Designing a nanobody against phosphoheptose isomerase

How can a binder grip a surface where nonpolar patches lie among charged side chains? Charges offer salt bridges, but they also repel their like and are costly to pull out of water. This is the problem posed by a site of helices and loops on phosphoheptose isomerase from Pseudomonadota, approached here with a 117-residue nanobody. All structures and effects on binding described here come from prediction, and none from experiment.

The target sequence is: MQINTKSFLDEYFEEYKKLTFTQDAYENIDKFASLASRVQATNNKLMFAGNGASASIAAHGAVDFTKQGKVRGVTFHDANLMTCFANDFGYDHWIAKALEHYADDGDAVVLISVSGKSPSVVNAAKYAKARGLPVISFSAQTIDNPLRQLSDIKFFVPSMAYNIVENIHSIWLTSTIDAVIGKAEYTTRALVDA

The starting nanobody is: QVQLQESGGGLVQPGGSLRLSCAASGSISSLESVGWYRQAPGKQRELVAAILNDGDPYYADSVKGRFTISRDNAKNTVYLQMNSLKPEDTAVYYCTAYTREDLFRYWGQGTQVTVSS

Predicted structure:
Amino acid sequence: MQINTKSFLDEYFEEYKKLTFTQDAYENIDKFASLASRVQATNNKLMFAGNGASASIAAHGAVDFTKQGKVRGVTFHDANLMTCFANDFGYDHWIAKALEHYADDGDAVVLISVSGKSPSVVNAAKYAKARGLPVISFSAQTIDNPLRQLSDIKFFVPSMAYNIVENIHSIWLTSTIDAVIGKAEYTTRALVDA
Amino acid sequence: QVQLQESGGGLVQPGGSLRLSCAASGSISSLESVGWYRQAPGKQRELVAAILNDGDPYYADSVKGRFTISRDNAKNTVYLQMNSLKPEDTAVYYCTAYTREDLFRYWGQGTQVTVSS
């Protein structure tokens, strides 16, 4: 039986609708926006990390929080830093080691992992909790995943569909940034002048 | 609203041992970690050890193998057993607790540990 593309896309995009616009997501966006405002007010920073596509989502979130949201966001996804820490401490620990060196009291940590099981991300969350830093996570698949269990603000997509999960994670992250800004439409000149 | 009460500090000779206690009370159902920081004169406060809700411990490199953190869930008390104490361990030791409800770290009053001959 041949796939009807319209029927496939109707069902495919209905899944986005069901998974994206949830009460929990709205509450978590509000909590994250409030935490981001506190981080800004105390002259602190958000520290973002993830693997693969989640690293890309994390890294761009750091840029947008900084440039548009006026809340300092950083990543540690520099190849020199990553390879040095992974070689010396193991890949499972490089994010936690980066947090150890770069975190200040009052900072918060944003961790993105579809499975919520990646050891590098889970170990970062464990360090953040030991340090008393708030953990915001974006995860999926199984609700009991260790990243979600360790986290304070828990964005969760109950789906095995990698592309849908990753896009929804990005939607929720950028929605939070726009909520901090208070609008979705802005120009490059307006951001520069502000 | 978490209250933390430290005890067990004091003066000890190098090579000696002390056990610090931290009793937590108040709104403790949202506690995510309880631990110890220390601050020596002229230095910034540093994390020494912490214990997570699942019992998983964390230790700073400077104290690994000498200090042990443990928890008595029945008493809501966290202990720091400090063995093989060195003059460099001299500091005010603060019990700390992190709560998910407040996303905030609470601090005890601190207890002095002095290691000198």

Residues are numbered sequentially along each chain, without an antibody numbering scheme. Each trial makes one substitution in the nanobody and is compared with the running best, initially the starting design.

What happens with isoleucine in place of Tyr58, in CDR2? The substitution is predicted to be severely damaging. The tyrosine lies against the target's Tyr127 and Ala130 and forms a hydrogen bond with its Glu100. With isoleucine, the nanobody has no reliable modelled placement, so there are no new contacts to inspect. A short, branched side chain may be a poor stand-in for a broad ring. The starting design stays.

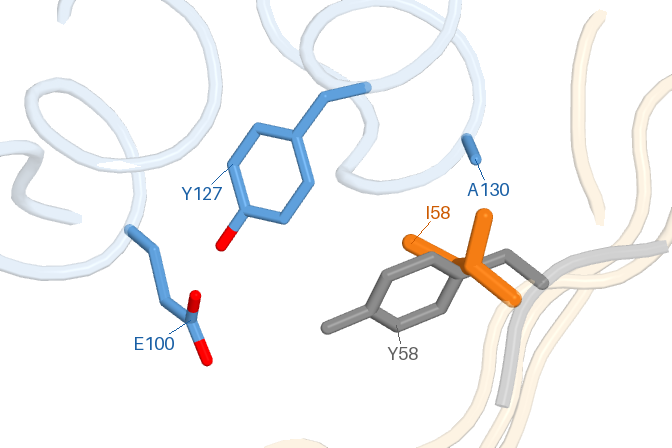
Isoleucine in place of Tyr58, with the old side chain in gray, the new one in orange and the target's Glu100, Tyr127 and Ala130 in blue. Throughout, dashed lines are the polar contacts of just the one model drawn; the discussion ignores those that don't recur across predictions.

How does aspartate in place of Glu32, in CDR1, fare? It is predicted to be strongly advantageous. Glutamate packs against the target's Lys129 and forms a salt bridge with it. Aspartate, one methylene shorter, keeps the bridge but gives up the packing and sits near the target's like-charged Asp152. The nanobody's Tyr58 also loses its hydrogen bond to the target's Glu100. These contacts do not explain the gain, although a shorter side chain might sacrifice less freedom in forming the bridge. The design with Asp32 becomes the running best.

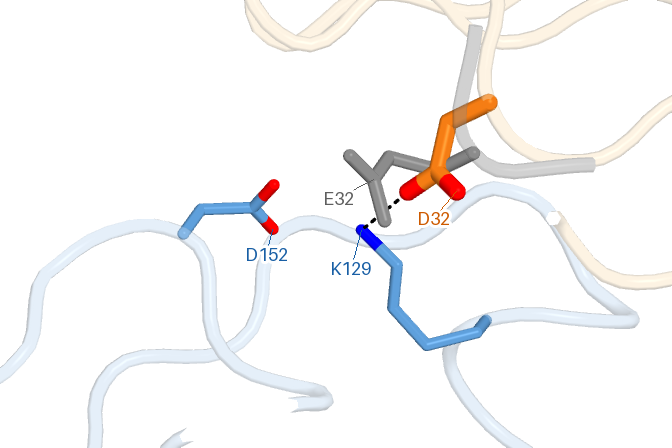
Aspartate in place of Glu32, shown with the target's Lys129 and Asp152.

What about glutamate in place of Asp102, in CDR3? This is predicted to be damaging. Either residue forms a hydrogen bond to the target's Arg38 through its own backbone, and the variant even adds packing between the nanobody's Arg100 and the target's Asp152. The contacts leave the loss unexplained, though aspartate may better support the shape of the loop. Asp102 is retained.

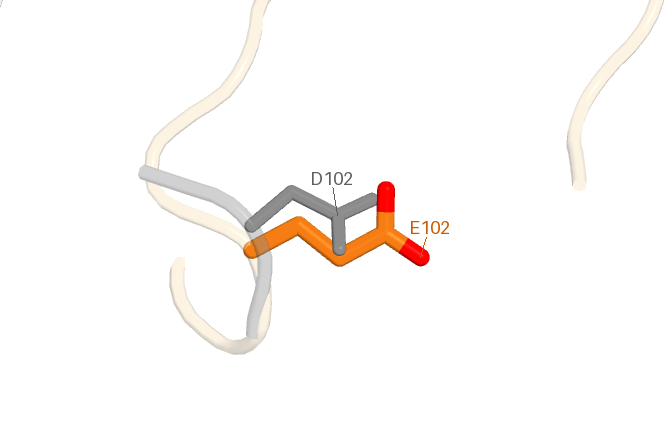
Glutamate in place of Asp102, with no target residue near enough to be drawn.

With Asp32 present, what does isoleucine in place of Tyr58 do? The substitution is again predicted to be severely damaging, and again no dependable binding arrangement emerges. In this running best, the tyrosine packs against the target's Tyr127 and Ala130 without the hydrogen bond to its Glu100. Loss of that bond therefore cannot account for this result, which points to the packing of the ring as the likelier reason to keep Tyr58.

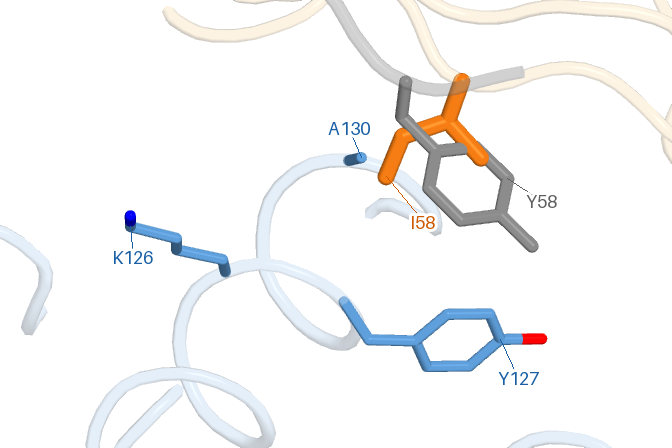
Isoleucine in place of Tyr58 in the Asp32 design, shown with the target's Lys126, Tyr127 and Ala130.

What follows from arginine in place of Tyr98, in CDR3? The predicted effect is very damaging. Tyrosine spreads across the target's Lys129, Gly132, Leu133, Pro134 and Asp152, and forms a hydrogen bond with that aspartate. Arginine gains a salt bridge to Asp152 and a hydrogen bond to the backbone of Leu133, but packs only on Gly132 and brings positive charge close to Lys129. Meanwhile, the nanobody's Arg100 loses its own bridge to Asp152 and its bond to the backbone of the target's Gln149. New packing of the nanobody's Phe104 on the target's Arg38 does not make up the difference. A charge pair seems a poor exchange for a well-seated ring, and Tyr98 stays.

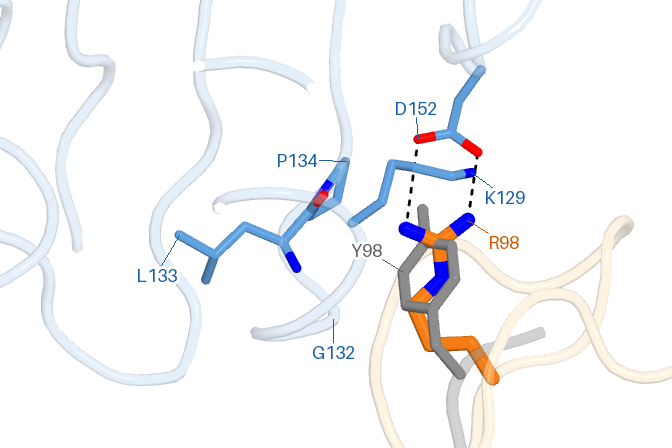
Arginine in place of Tyr98, shown with the target's Lys129, Gly132, Leu133, Pro134 and Asp152.

How does the interface respond to aspartate in place of Leu103, also in CDR3? This substitution is predicted to be highly damaging. Leucine nestles against the target's Leu35, Pro134 and Asp152, while its backbone forms a hydrogen bond with the target's Arg38. The variant cannot be placed on the target with confidence. A carboxylate here would probably shed water to face nonpolar groups and another negative charge, an unfavorable combination. Leu103 remains.

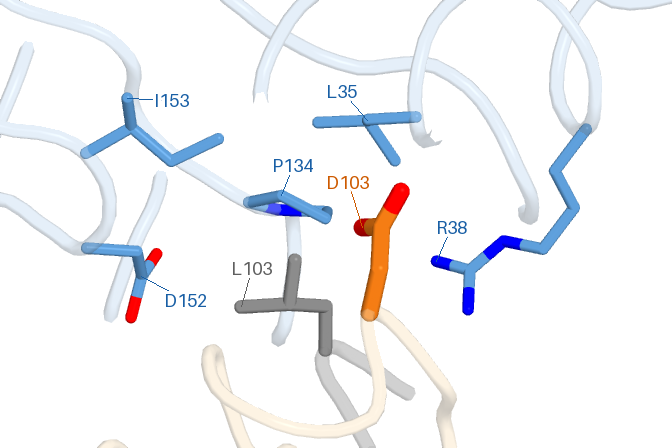
Aspartate in place of Leu103, laid onto the earlier design's pose beside the target's Leu35, Arg38, Pro134, Asp152 and Ile153.

What comes of alanine in place of Arg105, in CDR3? It is predicted to be damaging. The arginine forms a salt bridge with the target's Asp105 and a hydrogen bond with the backbone of its Arg131, though it also sits near that residue's positive charge. Alanine gives all this up and only grazes the target's Gly132. Small adjustments around the nanobody's Asp32 and Arg100 do not compensate. A methyl group apparently offers too little in return, so the running best is unchanged.

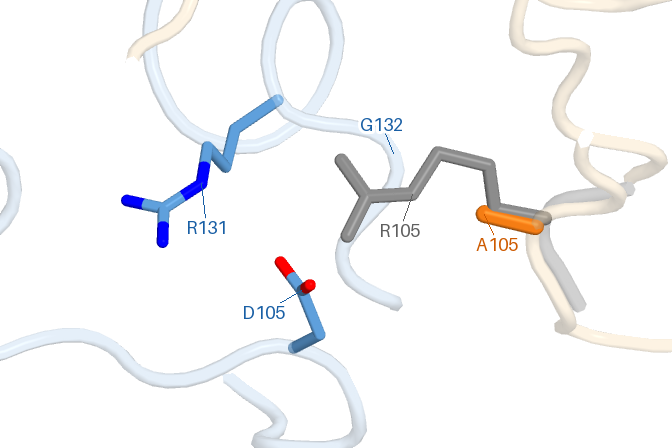
Alanine in place of Arg105, shown with the target's Asp105, Arg131 and Gly132.

And tryptophan in place of Arg105? Here the prediction is of a severely damaging change. Tryptophan cannot reproduce the arginine's salt bridge to the target's Asp105, and the modelled complex has no trustworthy arrangement. Since alanine also lacks the bridge and costs less, the large, rigid ring system may add a problem of fit. This substitution is set aside.

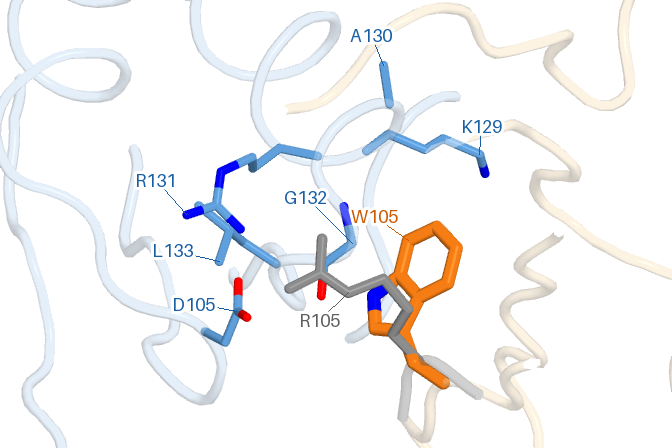
Tryptophan in place of Arg105, shown with the target's Asp105, Lys129, Ala130, Arg131, Gly132 and Leu133.

Where does methionine in place of Tyr58 lead? The outcome is predicted to be damaging, though less so than with isoleucine. Methionine preserves the packing on the target's Tyr127 and Ala130 and also reaches its Lys126. In the nanobody's framework, however, Tyr37 loses its hydrogen bond to the backbone of the target's Arg131, and Leu47 loses its packing on Ala130. A flexible chain may cover this patch better than a short, branched one, yet hold the neighboring framework less well than a ring. Tyr58 is kept.

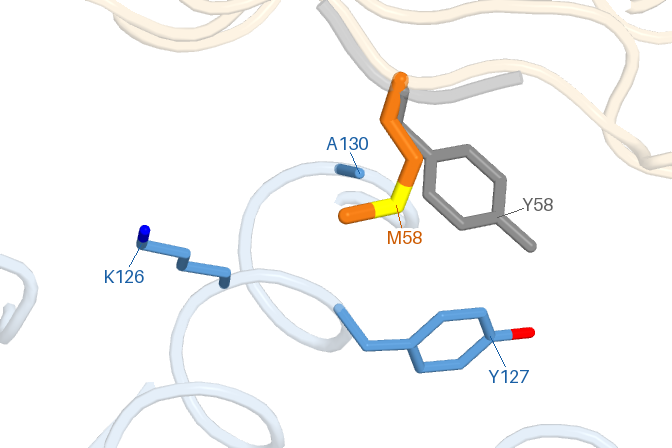
Methionine in place of Tyr58, shown with the target's Lys126, Tyr127 and Ala130.

What is the effect of phenylalanine in place of Tyr98? Removing the hydroxyl is predicted to be very damaging. The ring still packs on the target's Gly132, Pro134 and Asp152, but the hydrogen bond to Asp152 disappears, along with the packing on Lys129 and Leu133. The nanobody shifts, its Leu47 parts from the target's Arg131, and its Arg100 lets go of the backbone of the target's Gln149. The hydroxyl seems to fix the ring in position, and with it the wider interface. The running best keeps its tyrosine.

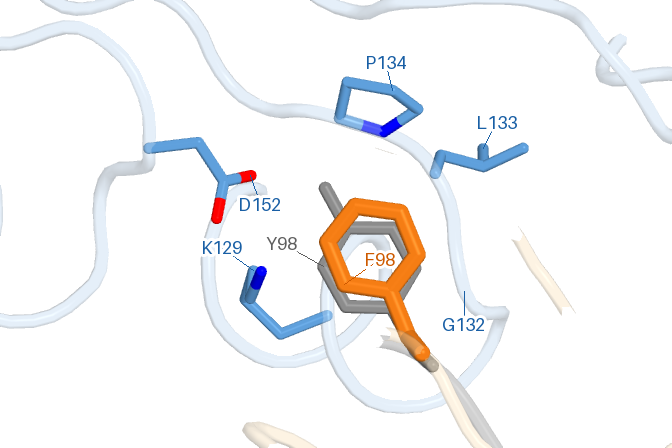
Phenylalanine in place of Tyr98, shown with the target's Lys129, Gly132, Leu133, Pro134 and Asp152.

What does tyrosine in place of Ser33, in CDR1, bring? The substitution is predicted to be heavily damaging. Serine forms a hydrogen bond with the backbone of the target's Lys129, whereas the variant finds no convincing position on the target. Both side chains carry a hydroxyl, but tyrosine holds it much farther out, on a ring that may not fit so near the target's main chain. Ser33 stays.

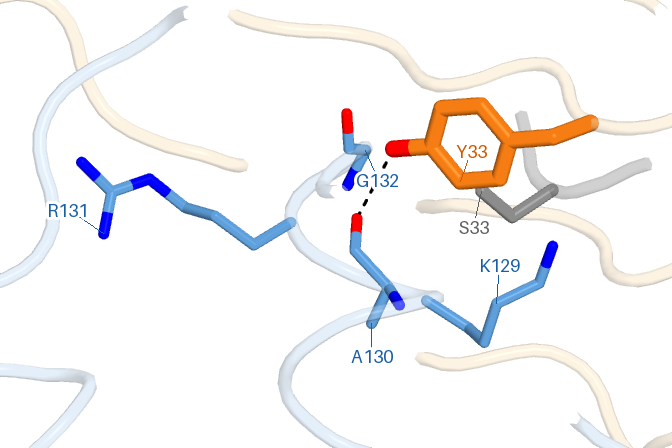
Tyrosine in place of Ser33, shown with the target's Lys129, Ala130, Arg131 and Gly132.

How about phenylalanine in place of Leu103? A strongly damaging effect is predicted. The ring keeps leucine's packing partners and extends to the target's Arg38 and Ile153, while the nanobody's Asn53 picks up contacts with the target's Gln149 and Leu150. However, the backbone hydrogen bond from position 103 to Arg38 is lost. So are the packing of the nanobody's Leu47 and Tyr98 on the target's Arg131 and Leu133, respectively, and the salt bridge made by the nanobody's Arg105. The larger side chain appears to make room for itself at the expense of existing contacts, and Leu103 is retained.

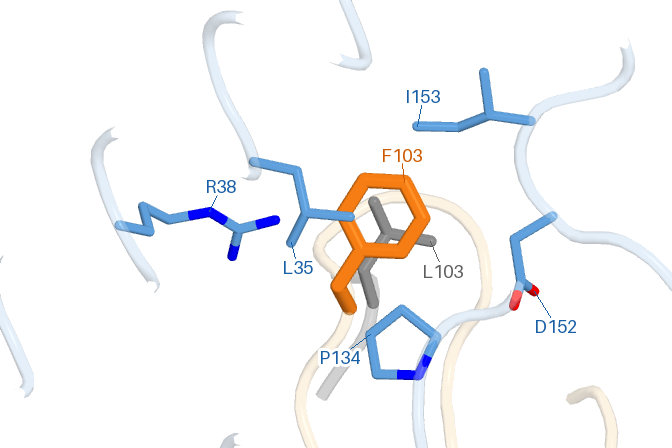
Phenylalanine in place of Leu103, shown with the target's Leu35, Arg38, Pro134, Asp152 and Ile153.

What happens with leucine in place of Arg105? This is predicted to be advantageous. Leucine gives up the salt bridge to the target's Asp105 and the hydrogen bond to the backbone of its Arg131, but escapes the repulsion from Arg131 and packs on the target's Gly132. Removing the charge cannot be the whole explanation, because alanine and tryptophan do that too. Size probably matters: leucine can cover the glycine, which alanine hardly reaches, without tryptophan's bulk. The design with Asp32 and Leu105 becomes the running best.

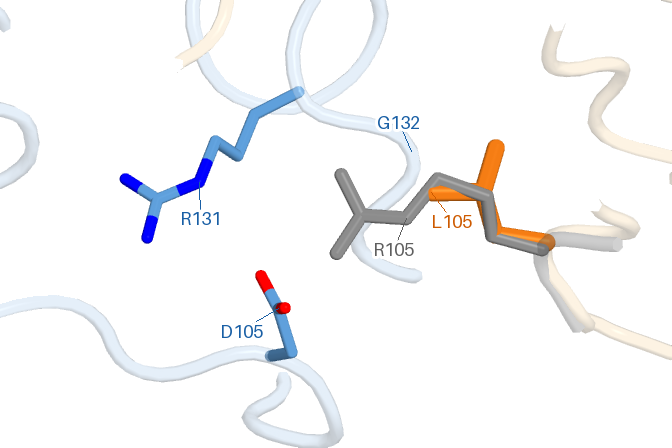
Leucine in place of Arg105, shown with the target's Asp105, Arg131 and Gly132.

What does lysine in place of Arg100, in CDR3, do to this design? It is predicted to be tolerated, with essentially no change. In the running best, the arginine only brushes the target's Asp152. Lysine forms a salt bridge with that residue and a hydrogen bond with the backbone of the target's Ser151, but approaches its positively charged Lys129. The nanobody's Leu103 also trades the target's Leu35 for Ile153. The gains and costs may simply cancel, and Arg100 stays.

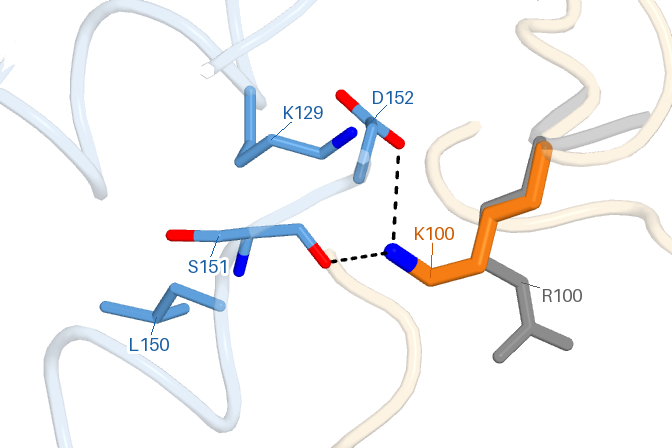
Lysine in place of Arg100, shown with the target's Lys129, Leu150, Ser151 and Asp152.

And glycine in place of Arg100? Removing the side chain is predicted to be tolerated, leaving the design about level. Glycine, like the arginine, makes only glancing contact with the target's Asp152, and the nanobody's Asp32 gains some packing on the target's Lys129. Together with the lysine result, this suggests that the side chain here contributes little in this design. The running best stands.

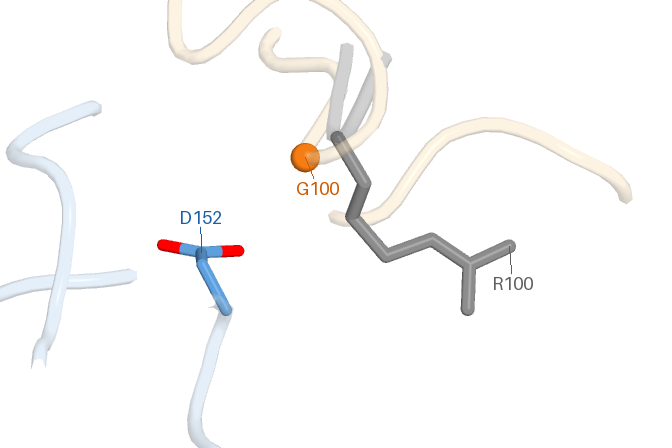
Glycine in place of Arg100, shown with the target's Asp152.

How does glutamine in place of Tyr98 fare? The substitution is predicted to be severely damaging. Glutamine forms a hydrogen bond with the target's Lys129, but loses the tyrosine's broad packing and its bond to the target's Asp152. The nanobody's Ser33, Tyr37 and Asp102 lose hydrogen bonds to the target's Lys129, Arg131 and Arg38, respectively, and new contacts from its Asn53 and Leu103 do not compensate. Considered alongside arginine and phenylalanine, this implies that the position needs the ring and hydroxyl together. Tyr98 remains.

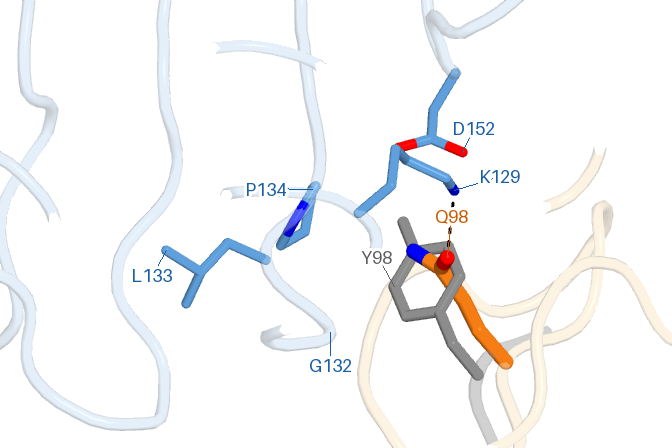
Glutamine in place of Tyr98, shown with the target's Lys129, Gly132, Leu133, Pro134 and Asp152.

What about leucine in place of Val34, in CDR1? The change is predicted to be tolerated, with no clear gain or loss. Neither side chain keeps up any contact with the target, so a modest increase in size probably has little bearing on the interface. Val34 is kept.

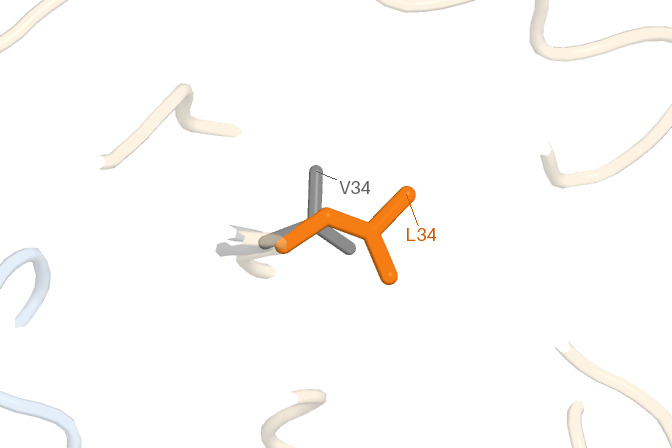
Leucine in place of Val34, with no target residue near enough to be drawn.

The best design overall carries aspartate in place of Glu32 and leucine in place of Arg105. It is predicted to be much better than the starting nanobody, and its interface is modelled with confidence.

Its sequence is: QVQLQESGGGLVQPGGSLRLSCAASGSISSLDSVGWYRQAPGKQRELVAAILNDGDPYYADSVKGRFTISRDNAKNTVYLQMNSLKPEDTAVYYCTAYTREDLFLYWGQGTQVTVSS

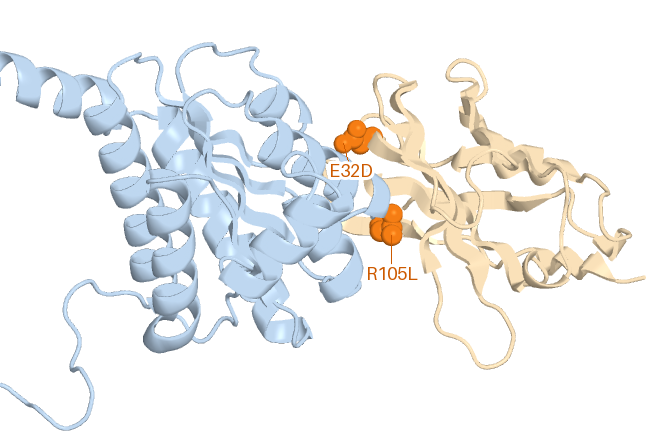
The whole final complex, with the target in pale blue, the nanobody in pale orange and the side chains that differ from the start as orange spheres.

So what does this target want from a binder? The predictions favor close-fitting side chains along the target's stretch from Tyr127 to Pro134 and around its Asp152. In the nanobody, that means tyrosine at 98, packing across the loop and bonding to Asp152, and tyrosine at 58, lying on Tyr127 and Ala130. It means leucine at 103, against Leu35 and Pro134, and at 105, over Gly132. The target's Lys129 is best met by a short aspartate at 32 for its charge and a small serine at 33 for its backbone. Aspartate is also preferred to glutamate at 102, where the nanobody's backbone meets the target's Arg38.

The nanobody's Tyr37, Leu47, Ala50 and Leu52 add contacts around the target's Ala130 and Arg131, and its Asp56 and Asp61 pair with the target's Lys126 and Lys97, although these positions remain untested. Nanobody positions 34 and 100 accept the substitutions tried.

The predictions argue against replacing either key tyrosine, putting negative charge at 103, shrinking 105 to alanine, or placing bulky rings at 33, 103 or 105. On this charged surface, they favor a side chain that fits and preserves its neighbors' contacts over one that merely adds a salt bridge or touches more of the target.